# Fitting a nanobody to S-adenosylmethionine decarboxylase

The target is S-adenosylmethionine decarboxylase, an enzyme of polyamine biosynthesis. The site lies toward the C-terminus of the chain shown and spans helix, strands and loops.

Target sequence: MIYHKHLLVNAKVNNPINTEESGIEFLKNLVNQINMKIIKGPFASYVDAPGNRGLTAIVMIETSHIAFHIWDELDPALIQFDLYTCGQLDLDAVLKTFGSQFDIKEIDWVLFDRESGFVVEAQSS

Starting nanobody: QVQLVESGGGSVQAGGSLRLSCAASGSISSIRLLGWFRQAPGKEREGVAALDIDLGLKYYANSVKGRFTVSLDNAKNTVYLQMNSLKPEDTALYYCAASLGPVSRPRRPSYYAYWGQGTQVTVSA

The predicted pose of the binder on its target:
Amino acid sequence: MIYHKHLLVNAKVNNPINTEESGIEFLKNLVNQINMKIIKGPFASYVDAPGNRGLTAIVMIETSHIAFHIWDELDPALIQFDLYTCGQLDLDAVLKTFGSQFDIKEIDWVLFDRESGFVVEAQSS
Amino acid sequence: QVQLVESGGGSVQAGGSLRLSCAASGSISSIRLLGWFRQAPGKEREGVAALDIDLGLKYYANSVKGRFTVSLDNAKNTVYLQMNSLKPEDTALYYCAASLGPVSRPRRPSYYAYWGQGTQVTVSA
């Protein structure tokens, strides 16, 4: 069976990741916690543009991709996170990994079923 | 199987603070979510805050972010809603609610199976 799951997370955190190595380690840990397989990467790059500084990291998984960006000039820092998979998604494992990694001040998320448009399967609101 | 009793409501002037309590009893070991909801006259019941007990994640409506805080005292089986910087728009009957299911819509009333009888909060200008 082919799924079309798309999780978007917006979070504000006190302890952002701001090194490429830590971003890569976060993605490796996340992929392991959700029982998925990496096929390429992870790759990370720190964008050093005043007013837009932050870390971008991505990984290709067997069932699609995960990406995030952390904007560390804000206090608390802003995380935008994107996980798409054609497999099953363990939402609890993703949220647990976020809660273990970050001191979360605010979090909002939505899980879409994208097979026939954008149908909300679950959401924080 | 789960009984919820709210307390701590009352009247306060705008800018003031109140702390609501919700004592849980019965089959409480299986509770996944504890939520606070409110209903103003003529309006639909709306989610104000929720706590995911398993993951420790807290969810807030945009209208109360930065002003309200949800917390849990496990020893007393009591969930609290600390309400600071109160506004007349916060006037409502406040309910405590519990859900046993997986996290899907932590701020939606229809997701919750167990409800208290409510405590009135009135904020005067």

Numbering is sequential along each chain, with no antibody scheme. All structures and binding outcomes here are computed, not measured. Every substitution is in the nanobody, and each mutant is compared with the parent, the best design so far.

## 1. Y59H

Y59 in CDR2 packs against the target's I107, W109 and S124 and hydrogen-bonds to W109. Can histidine do the same work?

The mutant is predicted to bind far more weakly and has no reliable pose. Histidine's smaller ring probably cannot reproduce tyrosine's packing and reach.

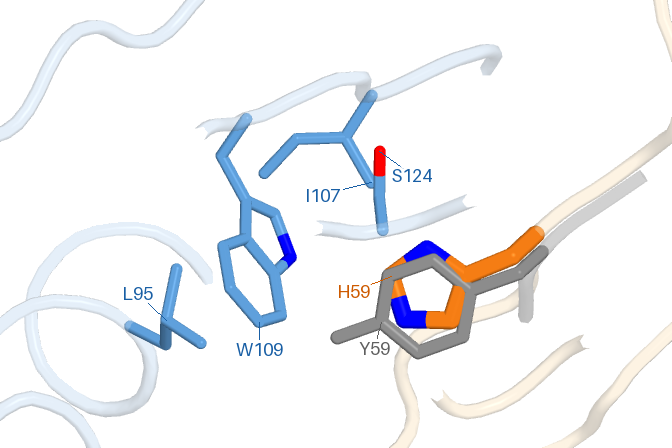
Y59H beside the target's I107, W109 and S124, with the old side chain gray, the new one orange and target residues blue. Only one of the repeated predictions is pictured each time, with dashes for its possible hydrogen bonds; a bond that most other predictions lack is treated as absent in the text.

## 2. V103A

V103 in CDR3 rests against the target's W109. What follows from trimming it to alanine?

This mutant is a better predicted binder and becomes the parent. A103 only grazes W109, while the nanobody's L55 trades contact with the target's K96 for D92. The smaller residue may let the loop settle more comfortably.

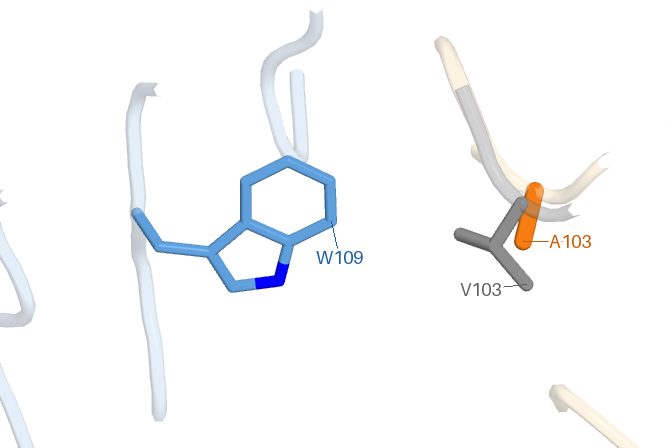
V103A beside the target's W109.

## 3. R32Y, Y59H and R107S

R32 in CDR1 forms a salt bridge with the target's D92, Y59 holds the target's W109, and R107 in CDR3 touches the target's S125. How does replacing all three fare?

The mutant is far inferior by the score, with no dependable pose. Y59H was damaging alone and may suffice to explain this.

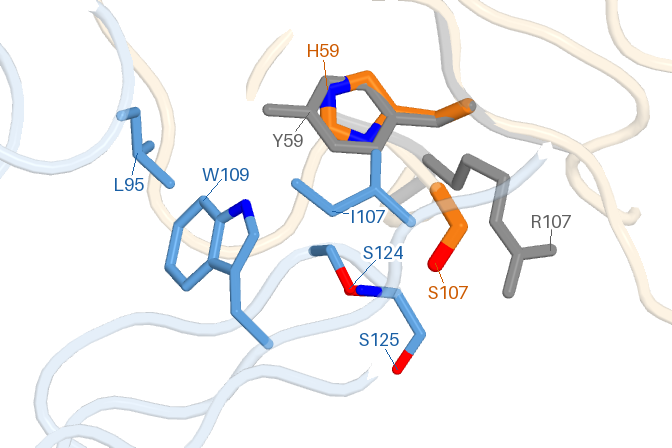
Y59H and R107S overlaid on the parent's pose, near the target's W109 and S125.

## 4. L57V

L57 in CDR2 packs against the target's L95. Will a shorter hydrophobic residue serve?

The substitution is predicted to weaken binding greatly. V57 scarcely reaches the target's L95 and I107, although the nanobody's L55 regains the target's K96. Leucine's extra length seems necessary to cover this patch.

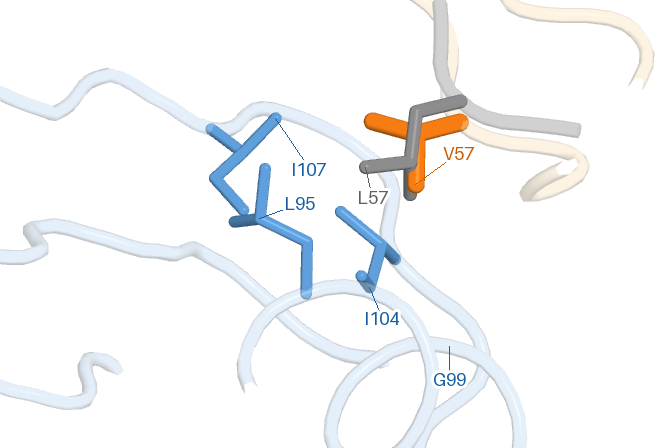
L57V among the target's L95, G99, I104 and I107.

## 5. R32I, Y59F and R105N

R32 pairs with the target's D92, and Y59 hydrogen-bonds to its W109. R105 in CDR3 bonds to the target's V120 backbone and leans on its Q123. What happens when all three change?

The result is a much poorer predicted binder that cannot be placed with confidence. Several polar interactions are at stake, so no single substitution can be blamed.

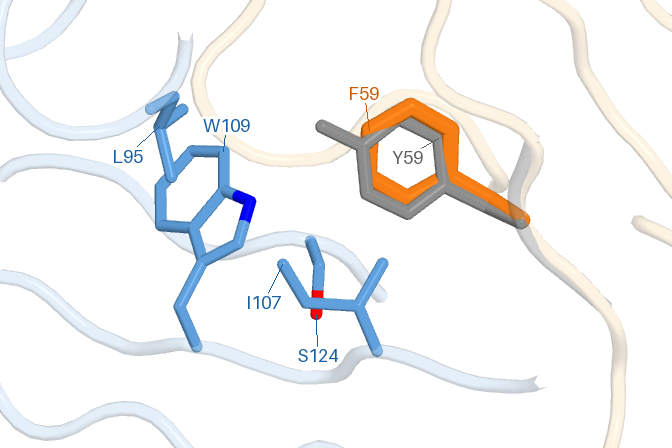
Y59F overlaid on the parent's pose, near the target's I107, W109 and S124.

## 6. R105E

R105 contacts the target's V120 and Q123. What does reversing its charge do?

By the score, the mutant is far inferior, and its pose is uncertain. Glutamate cannot donate arginine's hydrogen bond and may be repelled by the target's nearby E121.

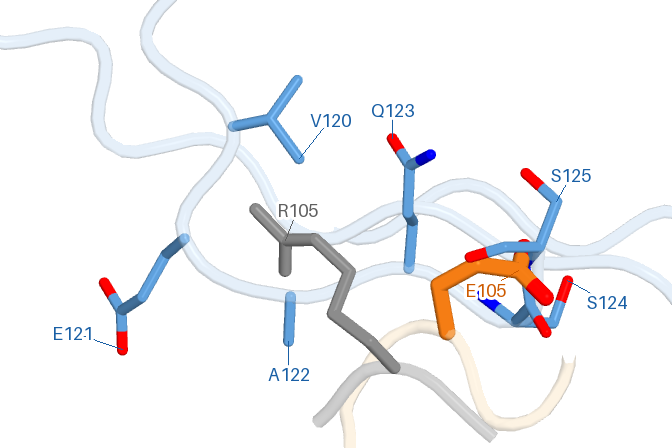
R105E overlaid on the parent's pose, along the target's V120 to S125.

## 7. R32N, P106H and R107H

R32 pairs with the target's D92, while P106 and R107 in CDR3 touch its S124 and S125. How do asparagine and two histidines compare?

This mutant is predicted to bind much more weakly, and no convincing pose emerges. Losing the salt bridge or disturbing CDR3 could be responsible, but the effects cannot be separated.

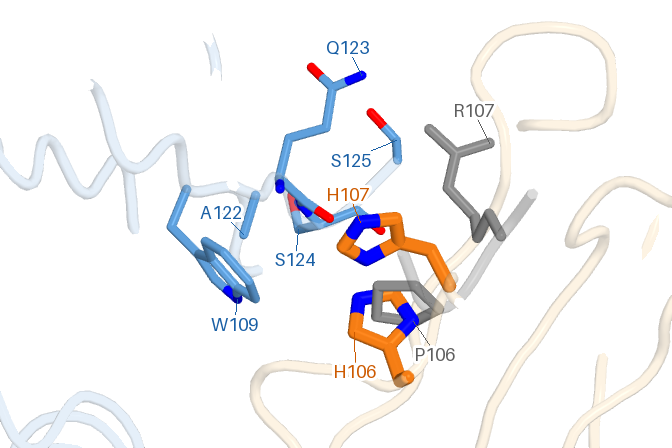
P106H and R107H near the target's W109 and A122 to S125.

## 8. L55E

L55 in CDR2 lies against the target's D92 and L95. How does glutamate suit that spot?

It is predicted to weaken binding sharply, leaving no trustworthy pose. A carboxylate probably fits badly between an aspartate and a hydrophobic leucine.

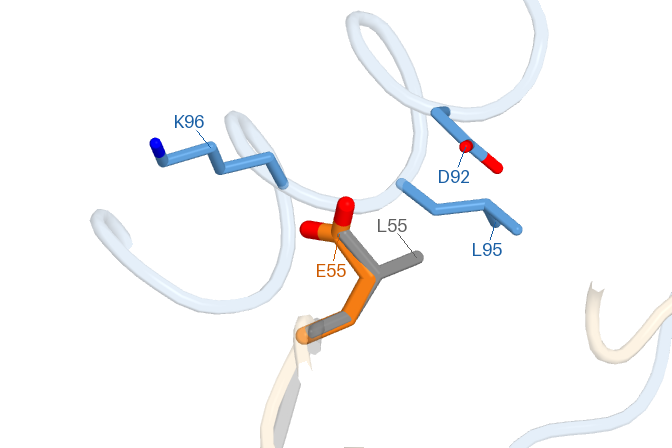
L55E overlaid on the parent's pose, beside the target's D92, L95 and K96.

## 9. Y59F

Y59 both packs against and hydrogen-bonds to the target's W109. What if only its hydroxyl is removed?

The mutant is a far poorer predicted binder, without a reliable pose. Since phenylalanine keeps the ring, the hydroxyl's hydrogen bond is probably crucial.

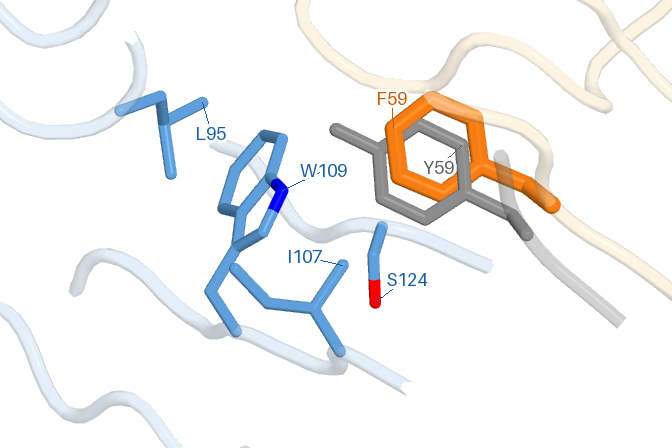
Y59F beside the target's L95, I107, W109 and S124.

## 10. R107A

R107 touches the target's S125. How much does its long, charged side chain matter?

Predicted binding is about unchanged, and the parent stays. A107 still touches S125, though the nanobody's R105 slips off the target's Q123. Arginine's charge appears dispensable here.

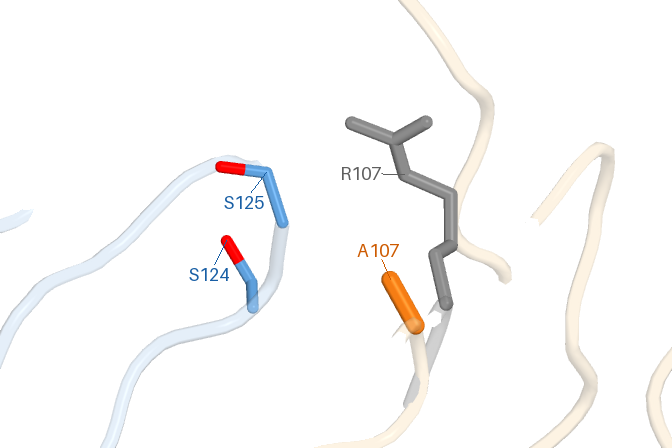
R107A beside the target's S124 and S125.

## 11. R105F

R105 bonds to the target's V120 backbone and rests on its Q123. What does an aromatic ring do instead?

The mutant is predicted to bind more tightly and becomes the parent. F105 lies along the target's V120, E121, A122 and Q123, and the nanobody's R108 gains a hydrogen bond to Q123. Broad, uncharged packing apparently outweighs the lost bond.

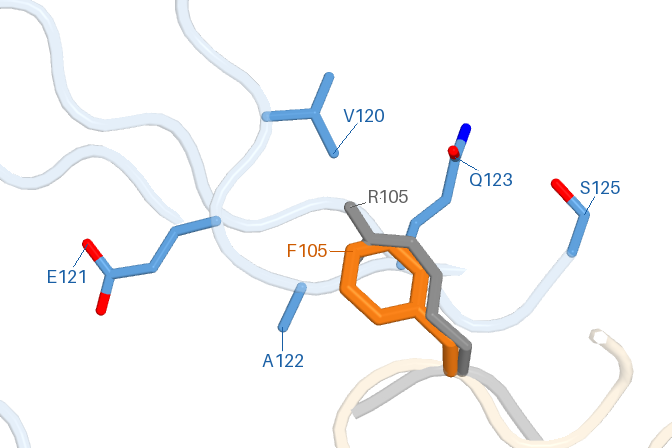
R105F beside the target's V120 to Q123 and S125.

## 12. R32P, Y59R and R108H

R32, Y59 and CDR3's R108 make polar contacts with the target's D92, W109 and Q123, respectively. What comes of exchanging them together?

The mutant is far inferior by the score and lacks a credible pose. Losing Y59 is a likely cause, given the single substitutions there, though the others may contribute.

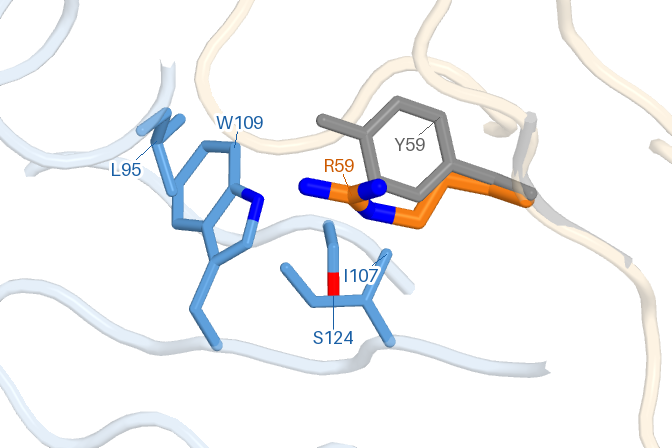
Y59R overlaid on the parent's pose, near the target's I107, W109 and S124.

## 13. P106V

P106 packs against the target's S124. How does valine, with its free backbone NH, compare?

The two are roughly level by the score, so the parent stays. V106 adds packing against the target's W109 and a backbone hydrogen bond with its Q123. The nanobody's S104 loses contact with the target's A122, perhaps offsetting those gains.

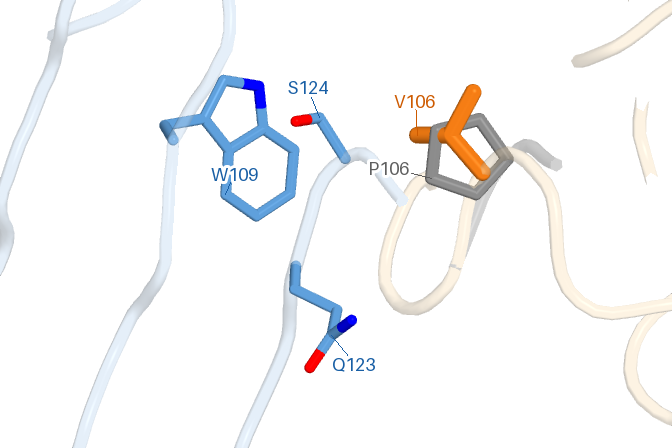
P106V beside the target's W109, Q123 and S124.

## 14. P106V, R107L and A113D

P106 and R107 touch the target's S124 and S125, while A113 in CDR3 has no lasting target contact. What is their combined replacement worth?

It is predicted to strengthen binding, and all three substitutions carry forward. V106 again reaches the target's W109 and Q123, L107 packs against its S125, and D113 makes no steady contact. The nanobody's K65 loses a salt bridge to the target's E106, and S104 leaves the target's A122. P106V alone was neutral, so the gain presumably needs at least one companion substitution.

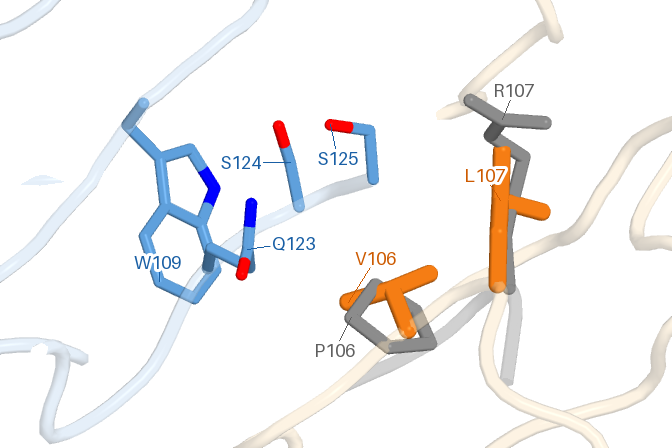
P106V and R107L beside the target's W109 and Q123 to S125.

## 15. L107I

The nanobody's L107 rests on the target's S125. Is its isomer interchangeable with it?

Isoleucine gives a poorer predicted binder. It still touches S125, so the contacts do not explain the drop. Branching nearer the backbone may suit the loop less well.

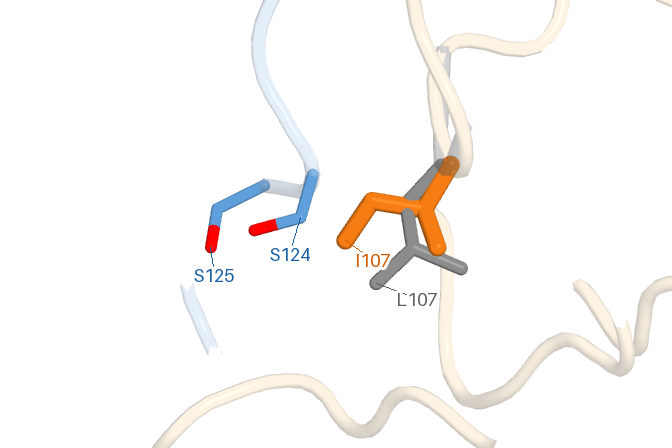
L107I beside the target's S124 and S125.

## 16. S104P

S104 in CDR3 shares a backbone hydrogen bond with the target's Q123. What does a rigid proline do here?

The mutant is predicted to bind far more weakly. P104 keeps that bond and packs against the target's A122, but the nanobody's L55 and K65 lose contact with the target's D92 and E106, respectively. Proline may shift how the whole nanobody sits.

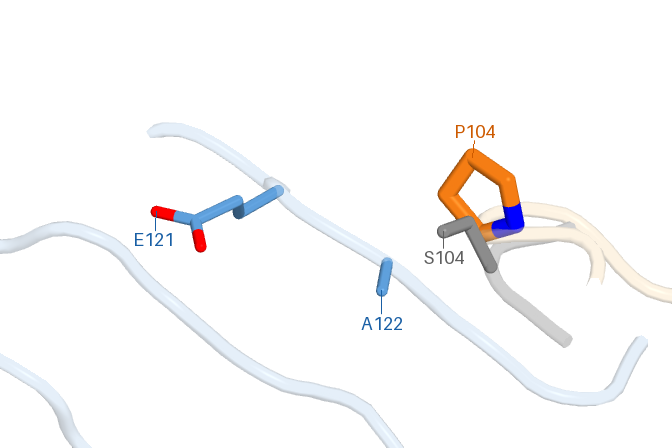
S104P beside the target's E121 and A122.

## 17. V106P

V106 packs against the target's W109 and S124 and bonds to its Q123 backbone. What happens if proline returns?

This mutant is inferior by the score. The packing remains and the nanobody's S104 regains the target's A122, but the backbone bond disappears, as expected without an NH. Valine thus contributes in this parent, probably through that bond.

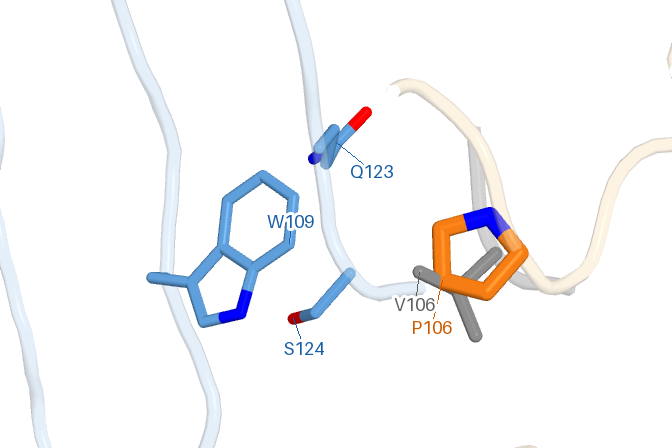
V106P beside the target's W109, Q123 and S124.

## What the target wants

The best design is mutant 14, carrying V103A, R105F, P106V, R107L and A113D. It has a confidently modelled interface and is predicted to bind far more tightly than the start.

Final nanobody: QVQLVESGGGSVQAGGSLRLSCAASGSISSIRLLGWFRQAPGKEREGVAALDIDLGLKYYANSVKGRFTVSLDNAKNTVYLQMNSLKPEDTALYYCAASLGPASFVLRPSYYDYWGQGTQVTVSA

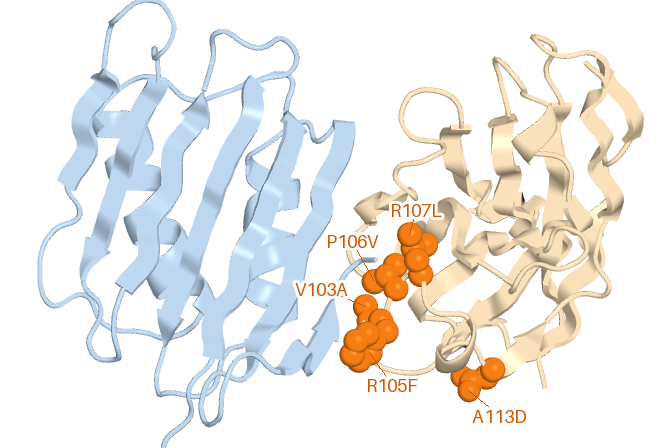
The final complex, with the target pale blue, the nanobody pale orange and side chains that differ from the start as orange spheres.

In CDR2, the predictions favor tyrosine at 59, with its ring and hydroxyl against the target's W109, and leucines at 55 and 57 over the target's L95. The nanobody's R32 and K65 form salt bridges with the target's D92 and D108, though neither was changed alone.

In CDR3, they favor a small residue at 103 and phenylalanine at 105, lying along the target's V120 to Q123. Serine at 104 and valine at 106 make backbone bonds with the target's Q123. Position 107 needs no charge, and leucine is preferred to isoleucine.

The predictions argue against replacing Y59, shortening L57, placing glutamate at 55 or 105, and putting proline at 104 or, in the final loop, at 106.